# A nanobody against a strand and its flanking residues on UPF0102 protein DC011_03305

The site on UPF0102 protein DC011_03305 posed a mixed chemical problem. Strand backbone offered hydrogen bonds that demand precise geometry, while leucine, methionine and aromatic side chains lay among charged residues. A binder had to cover the nonpolar surface without stripping water from polar groups and leaving them unpaired. All structures and binding outcomes described here were computed, not measured.

Target sequence: MTTKQELGAIGEATAADYLVDKGWTLLEQNYHFEKSEVDLVAYDGFCIVFVEVKTRQSTEFGYPDEGLSDGQLRRIQKAGAAWIYERKMDPSPTRVDLIGIVMDPGSDLPPVIEHLEGVDR

Starting nanobody: QVQLQESGGGLVQAGGSLRLSCAASGRTSGVFAMGWFRQAPGKEREFVATIILAIGLPYYTDSVKGRFTISRDNAKNTVYLQMNSLKPDDTAVYYCAASRSRNMVKMTESDFAYWGQGTQVTVSS

Folding the sequences together gives this model.
């Protein structure tokens, strides 16, 4: 039996590998600012992308098609702004993405990944 | 094939400054980051700084934060390391390195595929 914390960590690693495999650059993981956090920070070639990862074990109805609540989005944007503010880099546009992952860590079946780009738009 | 050429090393008094340059040539189109490692006599080579070329995002080892600044000029395929407030402990051979890895969360020597020949920096007291 996989704990909720263990499932989240596996999902974040899965999302990180997915982004690198599609040619993005992974810049940060598990960034915290005050009570806010960003699961992944990546560069897609155009934008700095702040990524929320939502993971669940497979069920007959379990897939991560939900969006972000307004509160979740505001917290990600706050942490993302802090991440940008503390760094000396070229100005870049930003966005927030959501990656939903459905997996069974005891199975050899591939995870189901749904990547929703620009959920802050 | 990427070739890296360092310059700017030398002898400097403690508290002084040096600026290292590294020019990249060859097939540079897949290089995502460039940076610097250093090796003091009798020690393992250690990470100093790297920069992501596309966005100018720098990363530093703790011992050089606030004293060293990495920058780049993409038009010249060149990165620079401005070293201020130098200490005798900064004495080392400084190596330029280039990476094709897109995972910058861990910065280890194995992520860098291309290396320069090194330039000596000596900081006297």
């Amino acid at each position: 039996m996989t704990t909720k914390q263990e499932l989240g960590a596996i999902g974040e690693a899965t999302a990180a590998d997915y982004l690198v495999d599609k040619g993005w650059t992974l810049l940060e993981q598990n960034y915290h600012f005050e009570k806010s956090e960003v699961d992944l920070v990546a560069y897609d070639g155009f934008c700095i992308v702040f990524v929320e990862v939502k993971t669940r074990q497979s069920t007959e109805f379990g897939y991560p098609d939900e969006g972000l609540s307004d509160g979740q989005l505001r917290r990600i944007q706050k942490a993302g702004a802090a991440w940008i503010y503390e760094r000396k880099m070229d100005p870049s546009p930003t966005r927030v993405d959501l990656i939903g992952i459905v997996m069974d860590p005891g199975s050899d079946l591939p995870p189901v990944i749904e990547h929703l780009e620009g959920v802050d738009r | 094939q990427v070739q890296l050429q360092e310059s700017g090393g030398g002898l400097v008094q403690a508290g002084g400054s040096l600026r290292l340059s590294c020019a990249a040539s060859g097939r540079t189109s897949g290089v995502f980051a460039m940076g610097w490692f250093r090796q003091a006599p009798g020690k393992e080579r250690e990470f100093v700084a790297t920069i992501i070329l596309a966005i100018g995002l720098p990363y530093y080892t703790d011992s050089v934060k606030g004293r060293f600044t990495i920058s780049r000029d993409n038009a010249k395929n060149t990165v620079y390391l401005q070293m201020n407030s130098l200490k005798p402990d900064d004495t080392a051979v400084y190596y330029c390195a280039a990476s094709r890895s897109r995972n910058m969360v861990k910065m280890t020597e194995s992520d860098f595929a291309y290396w320069g020949q090194g330039t000596q920096v000596t900081v006297s007291s």

Residues are numbered sequentially along each chain, not by an antibody scheme. A script chose the substitutions and applied them to the running best, initially the starting nanobody.

## Trial 1: Ala54Ile + Tyr59Pro

In the binder's CDR2, Ala54 rested against target Tyr43, and Tyr59 hydrogen-bonded to the backbone of target Leu27. Predicted binding was greatly reduced.

Ile54 reached target Thr25 as well as Tyr43, but Pro59 made no lasting contact. Target Asp90 lost its backbone hydrogen bond with binder Ile55 and its salt bridge with framework Arg72, suggesting that the loop had shifted.

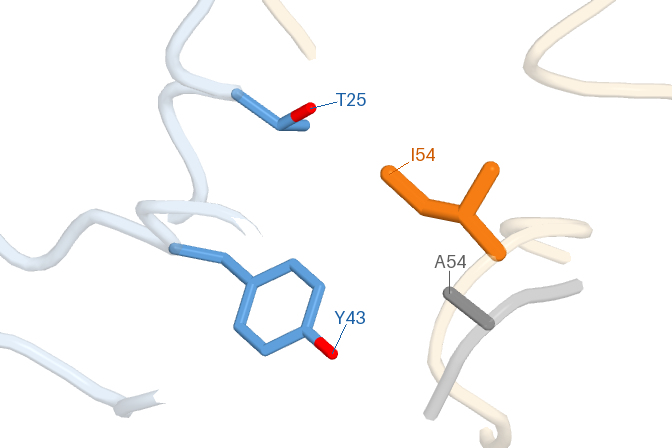
Ala54Ile, with the old side chain in gray, the new one in orange, and target Thr25 and Tyr43 in blue. Throughout, dashed lines are the polar contacts of just the one model drawn; the discussion ignores those that don't recur across predictions.

## Trial 2: Ile55Pro + Arg102Lys

Besides bonding to target Asp90, CDR2 Ile55 lay against target Leu27, Tyr43 and Met89. CDR3 Arg102 ran along target Gly23, Trp24 and Thr25, hydrogen-bonding to the backbones of Gly23 and Leu26. The pair reduced predicted binding.

Lys102 kept all but the Thr25 contact. Pro55 lost target Leu27 and the Asp90 bond, plausibly because its ring constrains the backbone and reaches less far.

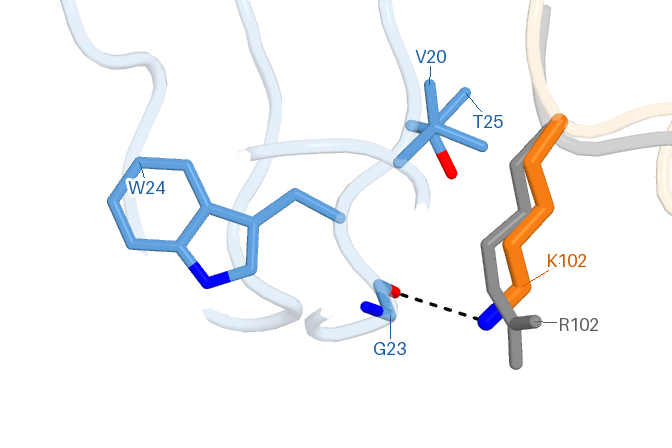
Arg102Lys beside target Val20, Gly23, Trp24 and Thr25.

## Trial 3: Ile55Leu + Arg102Gly

Binder Ile55, on the target's Leu27, Tyr43 and Met89 patch, changed its branching, while Arg102 gave up the side chain lying along target Gly23 to Thr25. Predicted binding was sharply reduced.

The nanobody could not be placed reliably on the target. Glycine may have removed packing and loosened CDR3, although its effect was not isolated.

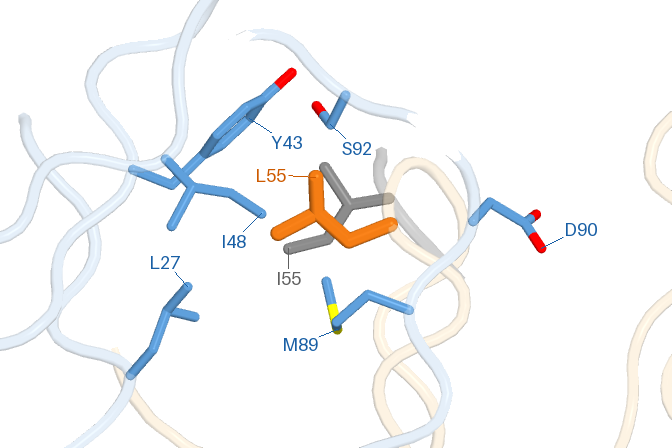
Ile55Leu among target Leu27, Tyr43, Ile48, Met89 and Asp90.

## Trial 4: Gly56Ile + Arg102Gln

CDR2 Gly56 only grazed target Lys88 and Met89, whereas binder Arg102 bonded to target Gly23 and Leu26. These substitutions greatly reduced predicted binding.

No dependable binding geometry emerged. Isoleucine may have strained a turn suited to glycine, and glutamine lacks arginine's reach and charge.

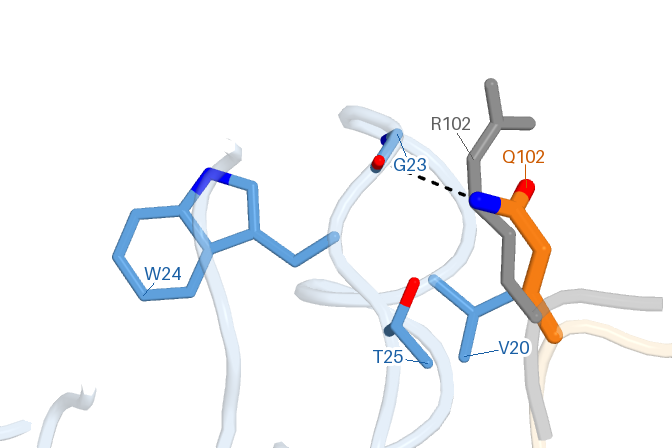
Arg102Gln near target Val20, Gly23, Trp24 and Thr25.

## Trial 5: Ile55Trp + Val105Leu

Two binder side chains grew: Ile55, on the target's nonpolar patch, and CDR3 Val105, which touched target Leu26, Glu28 and Gln29. Predicted binding was much reduced.

The modelled complex was too uncertain to assign contacts. Crowding was a possible cause, since tryptophan needs far more room than isoleucine.

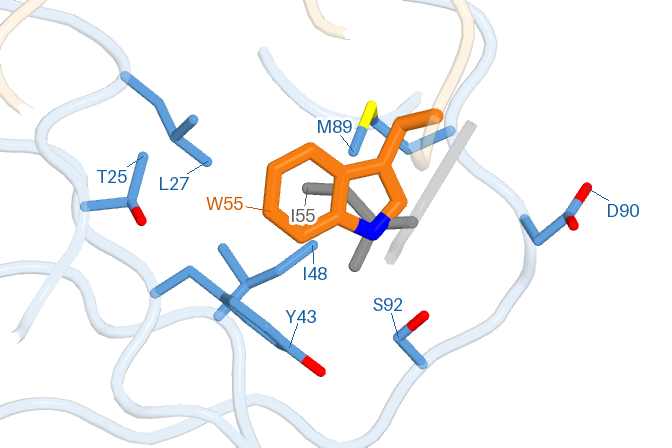
Ile55Trp with target Thr25, Leu27, Tyr43, Ile48 and Met89.

## Trial 6: Tyr59Trp + Arg102Tyr

Both original binder residues hydrogen-bonded to target backbone, Tyr59 at Leu27 and Arg102 at Gly23 and Leu26. The result was a large reduction in predicted binding.

No trustworthy arrangement was found. The new rings may have been unable to put their hydrogen-bonding groups where the old ones sat.

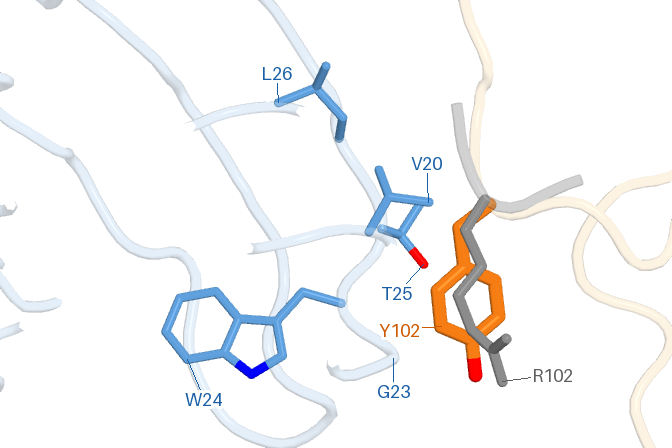
Arg102Tyr, laid onto the earlier design's pose, with target Val20 and Gly23 to Leu26.

## Trial 7: Met104Leu + Asp111Thr

In CDR3, Met104 paired its backbone with that of target Leu26, and Asp111 had no persistent target contact. Predicted binding was improved, and both substitutions entered the running best.

Leu104 kept the hydrogen bond and added packing against target Thr25, while Thr111 stayed off the interface. A compact nonpolar side chain could suit the methyl group of Thr25, but removing the charge at binder position 111 may also have contributed.

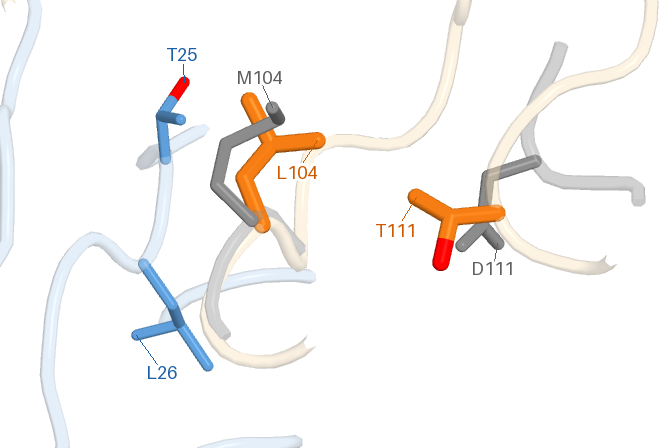
Met104Leu + Asp111Thr with target Thr25 and Leu26.

## Trial 8: Pro58Leu + Leu104Ile

CDR2 Pro58 brushed target Lys88, and binder Leu104 touched target Thr25 while bonding to Leu26. Predicted binding was strongly reduced.

The binder's position became uncertain. Losing proline may have relaxed CDR2, or isoleucine's branch next to the backbone may have fitted poorly.

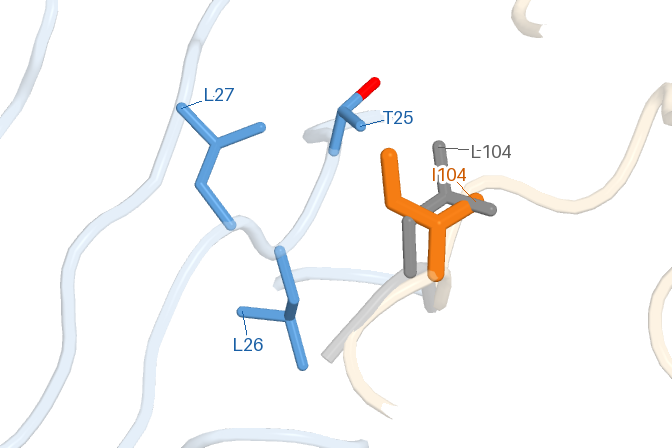
Leu104Ile beside target Thr25, Leu26 and Leu27.

## Trial 9: Leu104Tyr + Val105Trp

Aromatic residues replaced binder Leu104, which met target Thr25 and Leu26, and Val105, which met target Leu26, Glu28 and Gln29. Together they greatly reduced predicted binding.

No reliable complex was obtained. Adjacent large rings may have kept CDR3 from approaching the target strand closely enough to pair with it.

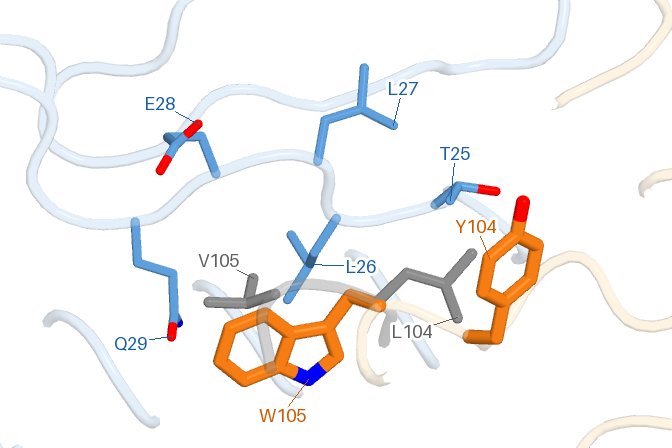
Leu104Tyr + Val105Trp along target Thr25 to Gln29.

## Trial 10: Arg102Asn + Asn103Ile

In the running best, Arg102 hydrogen-bonded to target Gly23, Thr25 and Leu26, and its CDR3 neighbour Asn103 leaned on Leu26. Predicted binding was reduced by a wide margin.

Asn102 bonded to the backbones of target Gly23 and Trp24, and Ile103 touched target Val20. Binder positions 102 and 104 both lost their backbone bonds to target Leu26, and Val105 lost target Leu26 and Glu28. The loop had apparently slipped out of alignment with the strand.

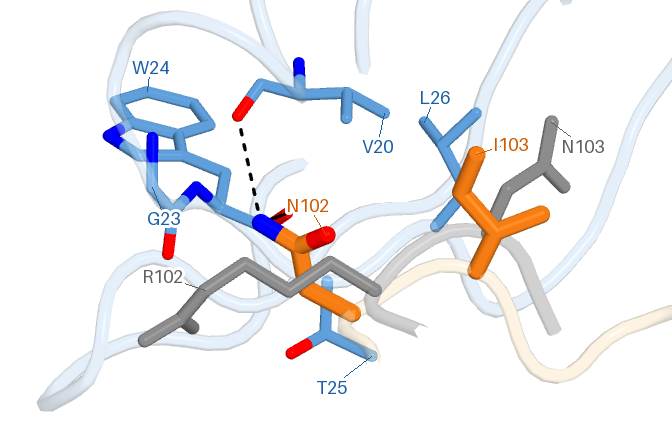
Arg102Asn + Asn103Ile with target Val20 and Gly23 to Leu26.

## Trial 11: Asn103Leu + Leu104Phe

Binder Asn103 rested on target Leu26, and Leu104 engaged target Thr25 and Leu26. The exchange left predicted binding greatly reduced.

Leu103 had no stable contact, Phe104 only skimmed target Leu26, and the backbone pairing with that residue was lost. Binder Phe32 now met target Thr25 and Tyr43 while Ile55 left target Leu27, suggesting that the nanobody had tilted into a poorer fit.

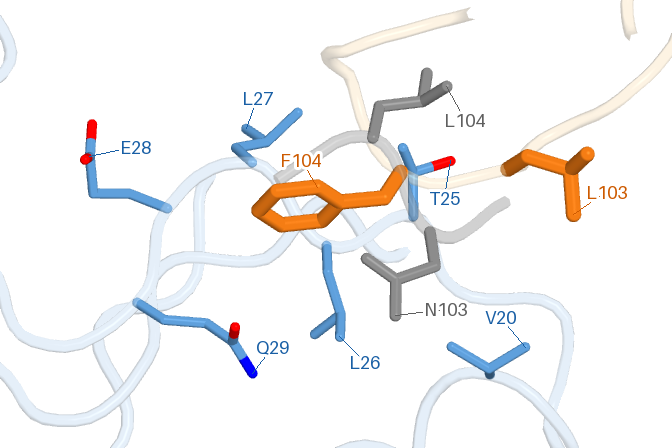
Asn103Leu + Leu104Phe with target Val20 and Thr25 to Gln29.

## Trial 12: Ile52Val + Ser110Glu

CDR2 Ile52 made marginal contact with target Leu27, and CDR3 Ser110 had no regular target partner. This pair improved predicted binding and was carried forward.

Although smaller, Val52 packed against target Leu27, and binder Pro58 settled against target Lys88. Trimming the side chain may have let CDR2 sit closer. Glu110 made no lasting contact, but its contribution could not be separated.

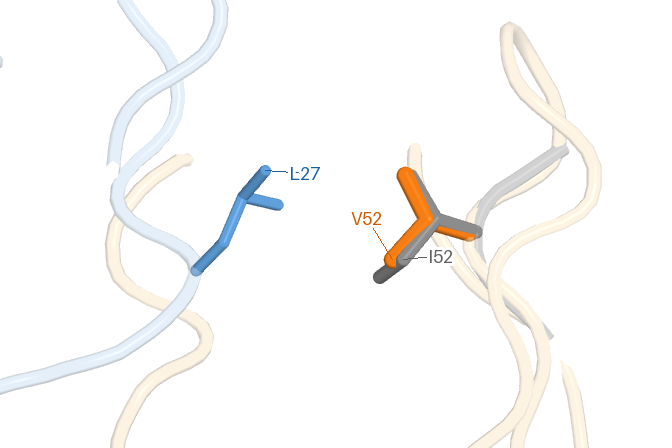
Ile52Val beside target Leu27.

## Trial 13: Ile55Leu + Leu104Asn

Binder Ile55 contacted target Leu27, Tyr43, Met89 and Asp90, while Leu104 covered target Thr25. Predicted binding was heavily reduced.

Leu55 gained target Ile48 but lost Met89 and the Asp90 bond, and binder Pro58 came away from target Lys88. Asn104 kept its backbone bond without the Thr25 packing. Losses in both loops probably outweighed the new contact.

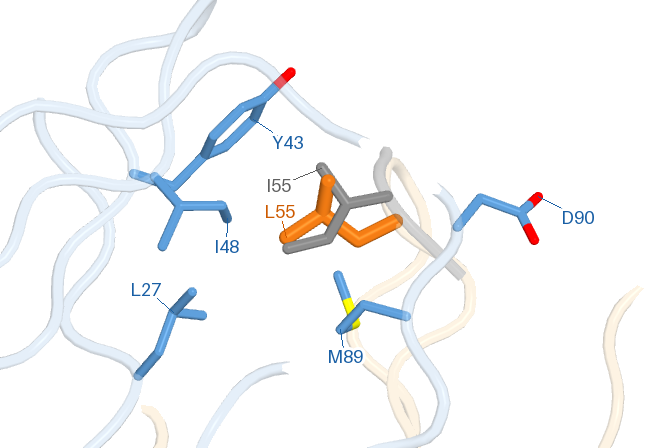
Ile55Leu with target Leu27, Tyr43, Ile48, Met89 and Asp90.

## Trial 14: Val52Met + Tyr59Phe

Both binder residues engaged target Leu27, Val52 by packing and Tyr59 by a hydrogen bond. Replacing them greatly reduced predicted binding.

Phe59, lacking the hydroxyl, touched Leu27 without bonding to it. Met52 reached target Thr25 and Tyr43 instead of Leu27, and binder Ile55 lost target Leu27 and Met89. The longer methionine may have displaced a loop that had also lost a polar anchor.

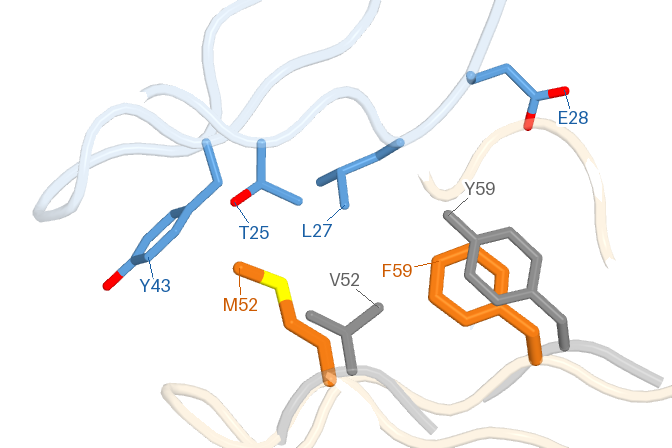
Val52Met + Tyr59Phe with target Thr25, Leu27, Glu28 and Tyr43.

## Trial 15: Gly30Asp + Met107Leu

Neither CDR1 Gly30 nor CDR3 Met107 touched the target consistently. Predicted binding was improved, and the variant became the running best.

The new residues also stayed off the interface, and binder Pro58 lost its packing against target Lys88. The contacts did not explain the gain.

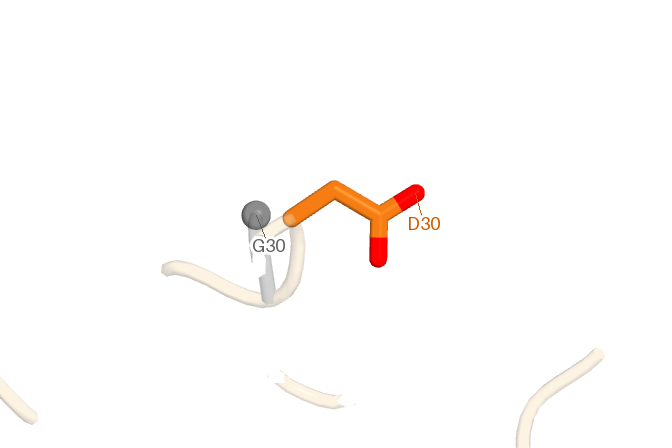
Gly30Asp, with no target residue close enough to be drawn.

## Trial 16: Tyr59Leu + Asn103Thr

Binder Tyr59 bonded to the backbone of target Leu27, and Asn103 lay against target Leu26. With these substitutions, predicted binding was reduced.

Leu59 had no sustained contact, and Thr103 only brushed target Val20 and Leu26. The likely cost was a lost hydrogen bond together with looser packing.

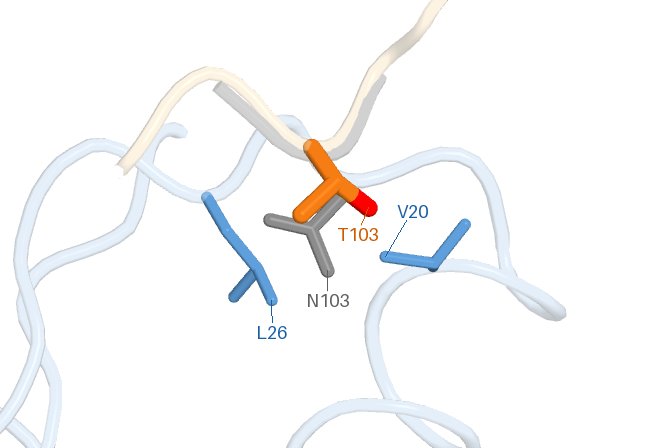
Asn103Thr near target Val20 and Leu26.

## Trial 17: Ile55Leu + Val105Glu

Binder Ile55 occupied the target's nonpolar patch, and Val105 touched target Leu26, Glu28 and Gln29. Predicted binding was reduced.

Leu55 kept isoleucine's contacts and added target Ile48. Glu105 gained a backbone bond with target Leu26 but lost Gln29, and binder Asn103 lost its packing on Leu26. Repulsion between Glu105 and target Glu28 may have offset the added contacts.

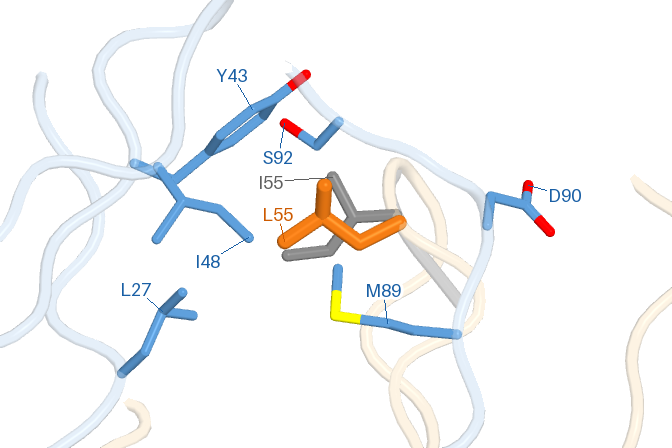
Ile55Leu among target Leu27, Tyr43, Ile48, Met89, Asp90 and Ser92.

## The overall best design

The best design came from trial 15 and carried Gly30Asp + Ile52Val + Met104Leu + Met107Leu + Ser110Glu + Asp111Thr. Its predicted binding was greatly improved over the start, and its interface was modelled with confidence.

Final sequence: QVQLQESGGGLVQAGGSLRLSCAASGRTSDVFAMGWFRQAPGKEREFVATIVLAIGLPYYTDSVKGRFTISRDNAKNTVYLQMNSLKPDDTAVYYCAASRSRNLVKLTEETFAYWGQGTQVTVSS

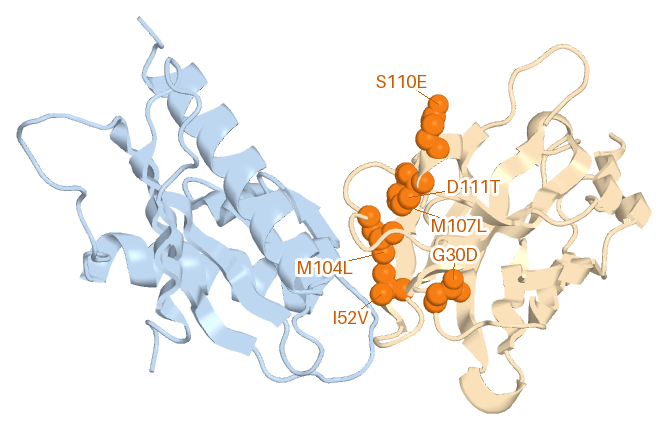
The final complex, with the target pale blue, the binder pale orange and side chains that differ from the start as orange spheres.

## What this target wants from a binder

The predictions favored a CDR3 aligned with the target strand, with binder positions 102 and 104 bonded backbone to backbone with target Leu26. The preferred side chains were a long arginine at 102 along target Gly23 to Thr25, asparagine at 103, leucine at 104 against target Thr25, and a small, uncharged valine at 105 beside target Glu28.

In CDR2, they favored aliphatic residues around target Leu27: Val52, Ile55 reaching target Tyr43 and Met89, and Leu57 reaching target Trp83, Arg87 and Met89. Polar anchors bordered this patch, from binder Tyr59 to the target Leu27 backbone, and from binder Arg72 and the Ile55 backbone to target Asp90. Leu57 and Arg72 were never varied.

Because substitutions came in pairs, individual preferences remained inferences. The predictions disfavored variants that replaced binder Ile55, Tyr59, Arg102 or Asn103, put aromatic bulk at 104 or 105, or placed an acid at 105. Predicted gains came with modest aliphatic changes at 52 and 104 and with substitutions outside the contact surface, all of which preserved the backbone hydrogen bonds.